# Fitting a nanobody to a helix and loop of EthD

How does a binder grip a surface that is partly greasy and partly charged? The site considered here, on the ethyl tert-butyl ether degradation protein EthD from Pseudomonadota, combines an alanine-rich helical stretch with a neighboring loop and scattered acidic and basic side chains. Covering its nonpolar atoms can favor binding, but any polar group buried along the way needs a partner to replace the water it loses.

Target sequence: MEKIATGATHDDPTVTFYVIYTGGPDARFDRNWYVDHHLPLVMKSWSKYGLESVAALFRSGEQNGTQVICECNFRDMAAVHAAFDSPEAAAVMADVIHFTELMPQRLRVVPI

Starting nanobody (VHH): QVQLVESGGRLVQTGGSLRLSCAASGDTSSINAIGWFRQAPGKEREFVAAILLIRDWPYYADSVAGRFTISRDNAKNTVALQMNSLKPEDTAIYYCAAILRDNKSGEWDYWGQGTQVTVSS

Modelled complex:
Amino acid sequence: MEKIATGATHDDPTVTFYVIYTGGPDARFDRNWYVDHHLPLVMKSWSKYGLESVAALFRSGEQNGTQVICECNFRDMAAVHAAFDSPEAAAVMADVIHFTELMPQRLRVVPI
Amino acid sequence: QVQLVESGGRLVQTGGSLRLSCAASGDTSSINAIGWFRQAPGKEREFVAAILLIRDWPYYADSVAGRFTISRDNAKNTVALQMNSLKPEDTAIYYCAAILRDNKSGEWDYWGQGTQVTVSS
């Protein structure tokens, strides 16, 4: 007799992507533009493709390495592909010059 | 005002290569990025590639990554799309587009009239 579990499944989890900016602690990064203009542009551009939330994380301290992380939560992996291949994606990337010279790097994470 | 003119579209065989060019004129100092889109018959227009002009940062759709290269032509005020390993699925009208420095909408500001690329089997 096979027991069927009820409750949440793992077949269709939300997908988290990190956008990471790496450099020295003195690298230009306009936090006000990022929070007040860039992140709203990201939400405006990608919510229709399934982006659910963004959050900015700023490094504490003054060490080289990761300076800023954006946590981007998408409905599923299809939403990620649709957003990153969208006409809006290049416009989101083009806005980067307003707040930094650091090149954004995308990192998909898999929860355990 | 910005004007964009595409050139280089033609018929090529599968596995062949083709180079498209986008010439920008007018107030080109205001341009932040130039990109390429394509529209196949019966399909929606889709993004192909873009170059951000501050540091010539390229950005590619997954479907063309590794096959297409976007670059700025140092001899002219132009952006080129080098298309290698062409497939019939690449058949489309290819449009050049530009984003201005002051763009906050996420929508592309200017569009060219398009150039036809046809990849035969």

Residues are numbered sequentially along each chain, with no antibody numbering scheme. All structures and binding changes here come from computational assessment of predicted interfaces, and none is measured. Each mutant is compared with the parent sequence, meaning the best design up to that point.

## 1. R101I

The binder's Arg101, in CDR3, makes a backbone hydrogen bond to the target's His98. Replacing it with isoleucine is predicted to be helpful, and this mutant becomes the parent sequence.

The backbone bond survives. Meanwhile, the binder's Arg55 gains a salt bridge to target Glu101 and a hydrogen bond to the Thr100 backbone, although it also approaches the positively charged Arg28. The benefit may therefore be partly indirect.

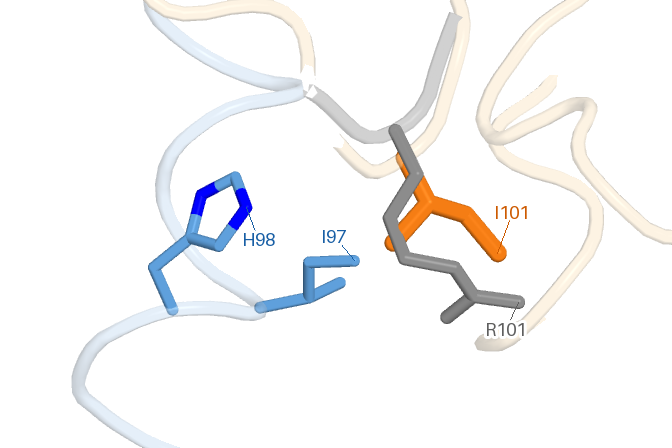
R101I beside target Ile97 and His98, with the old side chain gray, the new one orange and target residues blue. Each close-up shows one of several predicted models, with close polar atoms joined by dashes; the text follows the consensus of the predictions, so the two can differ.

## 2. R55G

Arg55, in the binder's CDR2, rests against target Ile97 and Glu101, with the polar interactions just described. Cutting it back to glycine is predicted to be very harmful.

The mutant has no reliable binding pose. Glycine removes every side-chain contact and adds flexibility, and either could unsettle the loop.

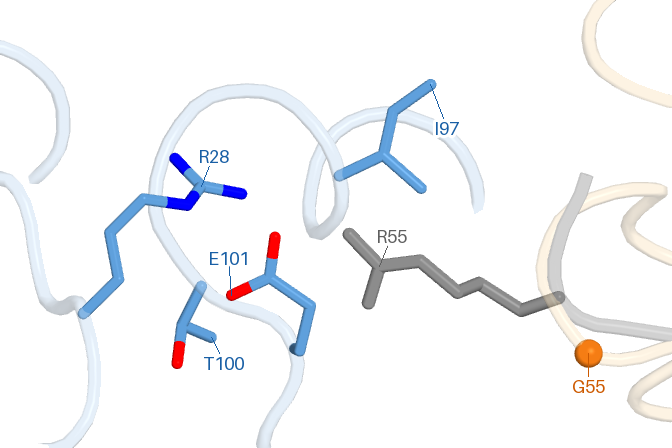
R55G with target Arg28, Ile97, Thr100 and Glu101.

## 3. R55V

Valine now replaces the same binder arginine, which spans target Ile97, Thr100 and Glu101. The replacement is predicted to be harmful, so arginine stays.

Val55 retains only the contact with Ile97. A short nonpolar side chain apparently reaches the helix but cannot engage the loop beyond it.

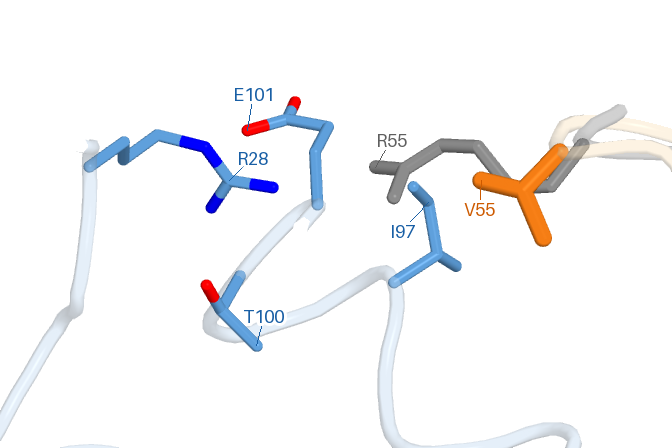
R55V with target Arg28, Ile97, Thr100 and Glu101.

## 4. G106A

Gly106, in the binder's CDR3, only grazes target Leu41 and Ala91. Adding a methyl group is predicted to be helpful, and alanine enters the parent sequence.

Ala106 lies against target Glu88, while the binder's Ser105 loses a backbone hydrogen bond to target Lys44. The added packing, perhaps with a stiffer loop, seems to outweigh that loss.

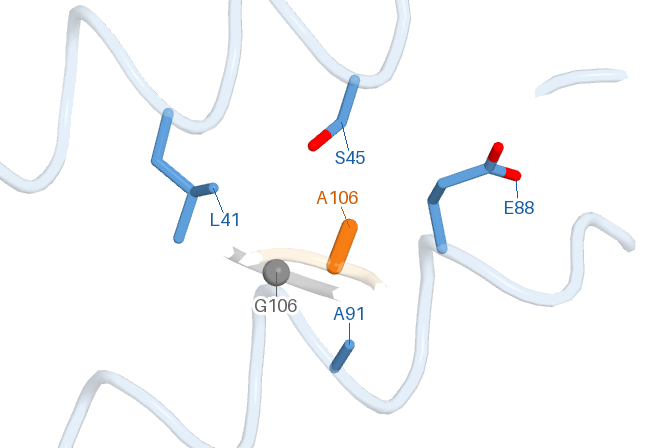
G106A among target Leu41, Ser45, Glu88 and Ala91.

## 5. I101R

In the current parent sequence, binder Ile101 touches target Ile97 and hydrogen-bonds through its backbone to His98. A return to arginine is predicted to be harmful and is not kept.

The backbone bond persists, but the Ile97 contact goes. Binder Arg55 also loses its salt bridge to target Glu101 and moves away from Arg28. This mirrors the first mutant, suggesting that this CDR3 position influences how CDR2 sits.

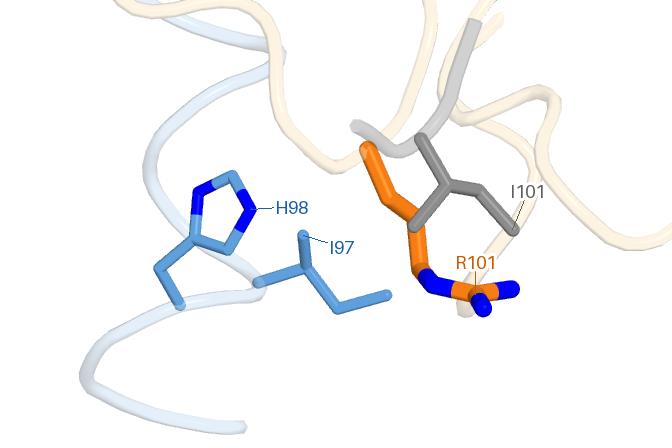
I101R beside target Ile97 and His98.

## 6. N32S

The binder's Asn32, in CDR1, hydrogen-bonds to the backbone of target Ala94 and nestles against Ala94 and Ile97. Serine here is predicted to be strongly harmful.

Ser32 hardly reaches Ala94, and binder Arg55 again loses its salt bridge. Although both residues are polar, serine is probably too short to make asparagine's hydrogen bond.

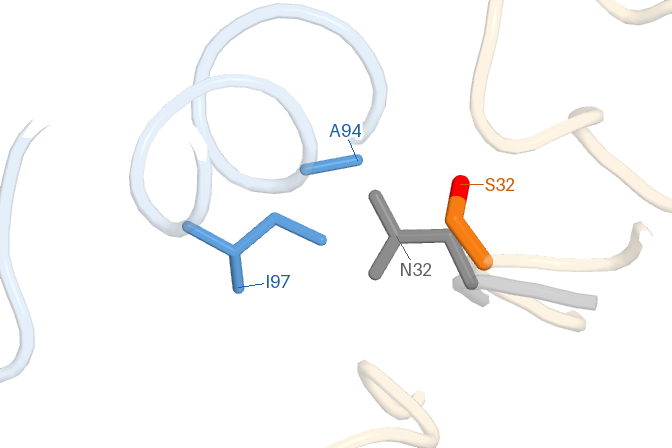
N32S beside target Ala94 and Ile97.

## 7. R55Y

Binder Arg55 pairs with target Glu101, touches Ile97 and bonds to the Thr100 backbone, but lies near Arg28. Tyrosine in its place is predicted to be helpful and is carried forward.

Tyr55 keeps the Thr100 bond, packs against Val96, Ile97 and Glu101, and hydrogen-bonds to Arg28. Giving up the salt bridge appears worthwhile when packing broadens and a repelling neighbor becomes a partner.

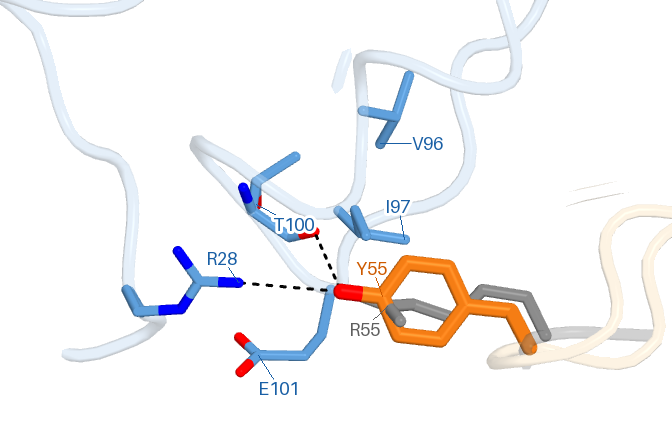
R55Y with target Arg28, Val96, Ile97, Thr100 and Glu101.

## 8. L52S

Leu52, in the binder's CDR2, covers target Met93 and Ala94. The change to serine is predicted to be severely harmful.

Ser52 makes no lasting contact, and the binder shifts. Its Asn32 stops packing on target Ala94, and its Tyr59 loses the Phe84 hydrogen bond and the Ala89 contact. The framework gains contacts at target Ala90 and Asp85, but brings its own Glu46 near that aspartate's like charge. Leucine's nonpolar bulk probably helps seat the whole interface.

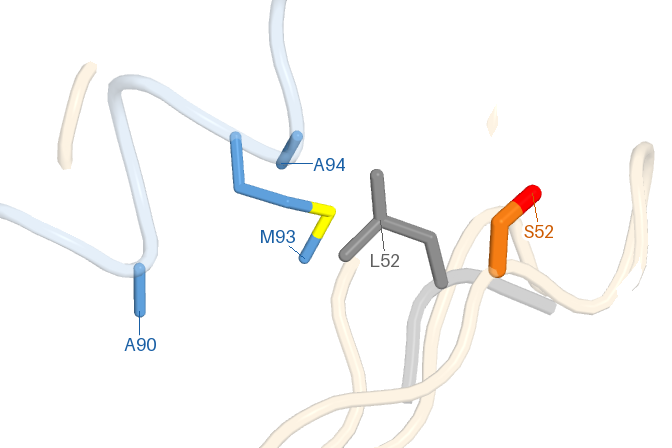
L52S facing target Ala90, Met93 and Ala94.

## 9. A33Y + Y59L + A106L

Binder Ala33 brushes target Ala94, and binder Ala106 touches Glu88. Tyr59, in CDR2, packs against target Ala89, Ala90, Met93 and Arg106, and hydrogen-bonds to Arg106 and the Phe84 backbone. Together, the three replacements are predicted to be very harmful.

No dependable pose emerges. Leucine cannot supply tyrosine's side-chain hydrogen bonds, and enlarging the alanines may cause crowding, but the blame cannot be assigned to one replacement.

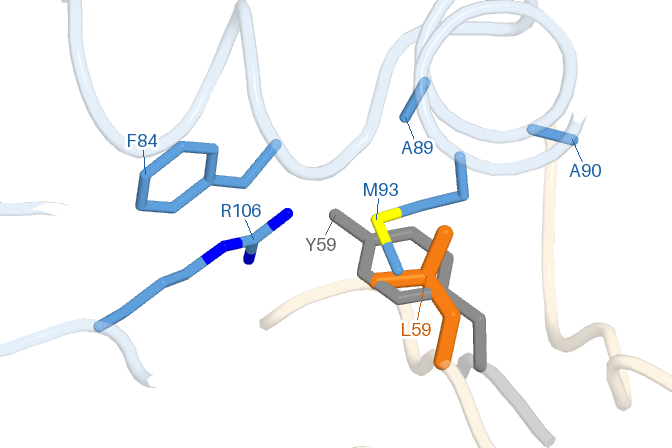
Y59L with target Phe84, Ala89, Ala90, Met93 and Arg106.

## 10. L52I

Binder Leu52, lying on target Met93 and Ala94, becomes its isomer isoleucine. This is predicted to be harmless, with no clear gain, so the parent sequence keeps leucine.

Ile52 touches the same residues. Read alongside serine, this suggests that nonpolar bulk matters more here than the position of the branch.

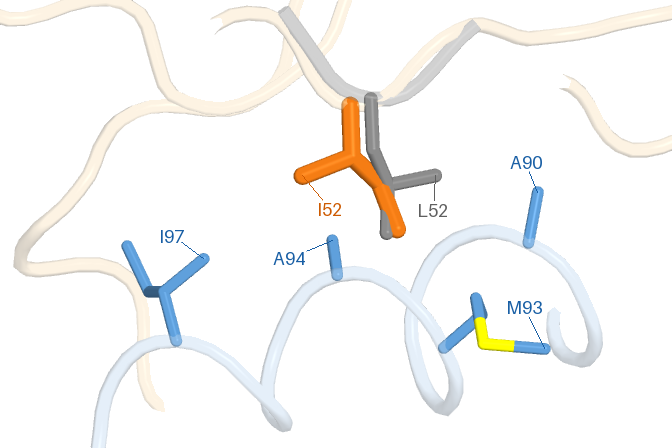
L52I facing target Ala90, Met93, Ala94 and Ile97.

## 11. W57Q

Trp57, in the binder's CDR2, spreads over target Val96 and the loop from Glu101 through Leu102 and Met103 to Pro104. Glutamine is predicted to be highly harmful.

The model cannot place this mutant with confidence. A flexible amide is probably a poor substitute for a broad, rigid ring on this largely nonpolar patch.

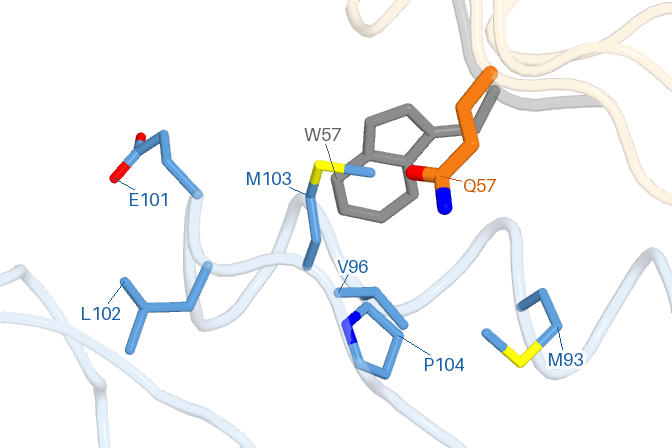
W57Q with target Met93, Val96 and Glu101 through Pro104.

## 12. L52I + Y55R + I101Y

Binder Leu52 covers target Met93 and Ala94, Tyr55 links Arg28 to the Thr100 backbone while packing nearby, and Ile101 meets Ile97 and His98. The combination is predicted to be harmful and is set aside.

Ile52 and Tyr101 preserve their predecessors' contacts. Arg55 regains the salt bridge to target Glu101 but lacks tyrosine's hydrogen bonds and its packing on Val96 and Ile97. Given the earlier preference for tyrosine, this reversal is a likely cause, though I101Y is not tested alone.

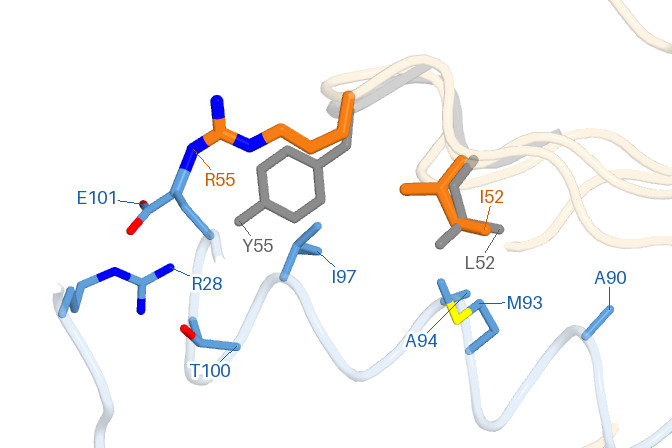
Y55R and L52I with target residues including Arg28, Met93, Ile97 and Glu101.

## 13. Y55F

Binder Tyr55 hydrogen-bonds to target Arg28 and the Thr100 backbone, and touches Val96, Ile97 and Glu101. Removing just its hydroxyl is predicted to be harmful.

Phe55 still meets Ile97 and Glu101, but both hydrogen bonds and the Val96 contact disappear. A new contact between binder Ile99 and target Ala94 does not compensate. The hydroxyl thus appears to supply an important part of tyrosine's advantage.

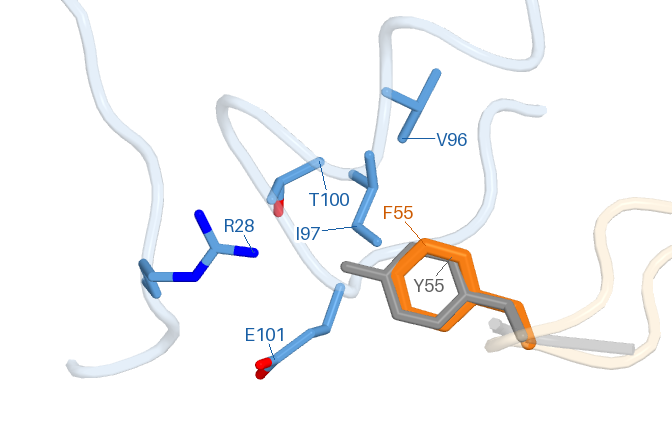
Y55F with target Arg28, Val96, Ile97, Thr100 and Glu101.

## 14. A106F

The binder's Ala106 sits against target Glu88. Enlarging it to phenylalanine is predicted to be harmful, and alanine remains.

Phe106 leaves Glu88 for target Leu41 and Lys44, while binder Ile99 picks up Ala94. New contacts need not be better ones: the ring may simply be too large for the space that a methyl group fills.

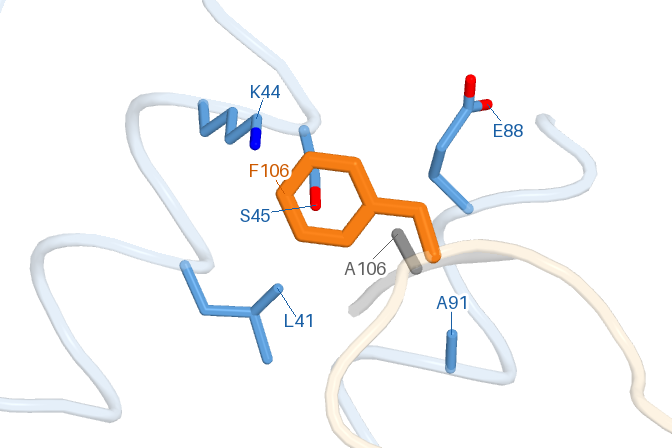
A106F among target Leu41, Lys44, Ser45, Glu88 and Ala91.

## 15. L52I + K104R + S105D

Binder Leu52 rests on target Met93 and Ala94. In CDR3, Lys104 skims target Trp33 and Leu41, while Ser105 skims Leu41 and Ala91. This set is predicted to be helpful, and all three replacements join the parent sequence.

Ile52 keeps the same contacts, Arg104 packs against Trp33, and Asp105 lightly touches Leu41 and Lys44. Arginine's flat, charged end suits an aromatic ring, and aspartate may benefit from the nearby lysine, although no salt bridge appears. Since L52I alone makes little difference, the gain probably comes from the CDR3 pair, whose contributions cannot be separated.

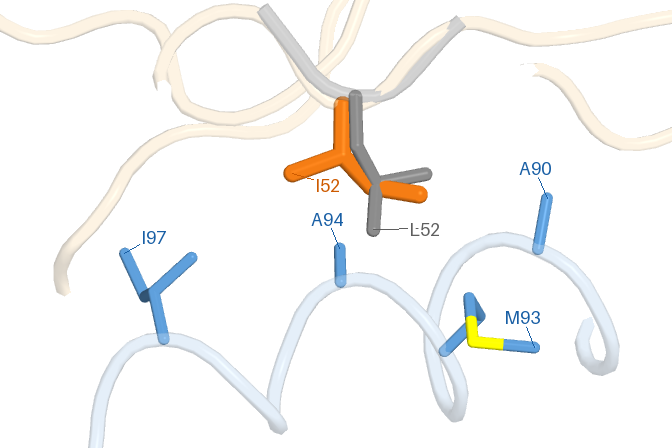
L52I facing target Ala90, Met93, Ala94 and Ile97.

## 16. Y55I + W57Y + Y59W

Three aromatic residues in the binder's CDR2 change. Tyr55 bonds to target Arg28 and Thr100, Trp57 covers Met93, Val96 and Glu101 through Pro104, and Tyr59 bonds to Phe84 and Arg106 while lying across the helix. Their joint replacement is predicted to be very harmful.

Ile55 touches only Met103, and Tyr57 only Met93 and Met103. Trp59 keeps the Phe84 backbone bond and much of the packing, but loses the Arg106 hydrogen bond. Elsewhere, binder Phe47 reaches target Ser86 and binder Arg104 bonds to His98. The losses, spread over all three positions, presumably outweigh these gains.

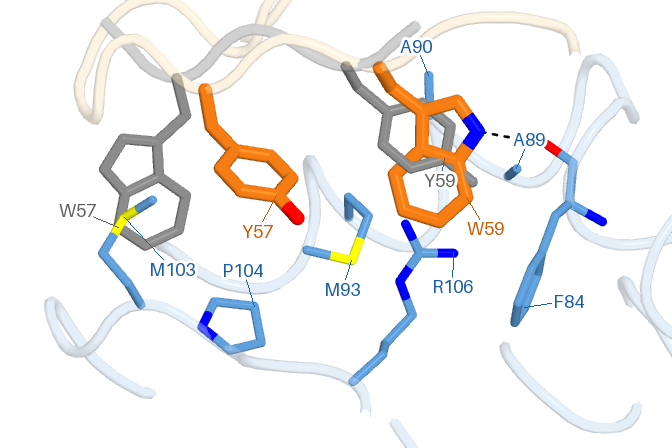
Y59W and W57Y with target residues including Phe84, Met93, Met103 and Arg106.

## 17. N32Y

Binder Asn32, which bonds to the backbone of target Ala94 and packs against Ala94 and Ile97, becomes tyrosine. The replacement is predicted to be strongly harmful.

No credible pose is found. The ring is probably too bulky to sit so close to the helix. With serine also disfavored, the position seems to need asparagine's particular size and bonding geometry.

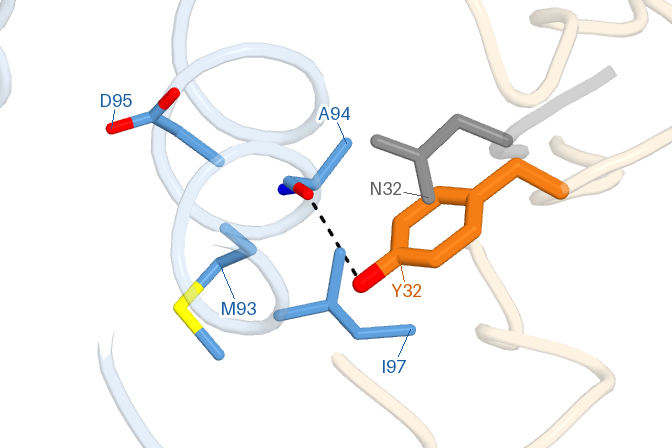
N32Y beside target Met93, Ala94, Asp95 and Ile97.

## What this target asks of a binder

The best design is mutant 15, which differs from the start by L52I + R55Y + R101I + K104R + S105D + G106A. Its interface is modeled with confidence, and it is predicted to bind much better than the starting nanobody.

Final sequence: QVQLVESGGRLVQTGGSLRLSCAASGDTSSINAIGWFRQAPGKEREFVAAIILIYDWPYYADSVAGRFTISRDNAKNTVALQMNSLKPEDTAIYYCAAILIDNRDAEWDYWGQGTQVTVSS

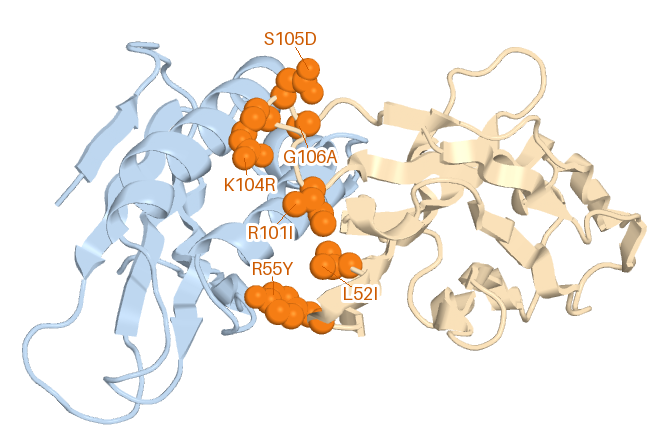
The final complex, with the target pale blue, the binder pale orange and side chains that differ from the start as orange spheres.

The predictions favor nonpolar coverage of the target helix, secured by well-placed hydrogen bonds. At the center, binder position 52 needs leucine or isoleucine over target Met93 and Ala94, with Asn32 bonding to the Ala94 backbone. Binder Trp57 covers the adjoining loop, and Tyr55 combines packing with bonds to target Arg28 and Thr100. Binder Tyr59 links target Phe84 and Arg106, though it is never varied alone. The binder's Phe37, Phe47 and Trp108 add untested contacts around target Pro87 and Ala90.

In CDR3, the predictions favor isoleucine over arginine at 101, alanine at 106, and Arg104 with Asp105 as a pair. They argue against shrinking or enlarging Asn32, putting small or flexible polar residues in place of the nonpolar anchors at 52 and 57, shortening Tyr55 or removing its hydroxyl, and placing a bulky ring at 106.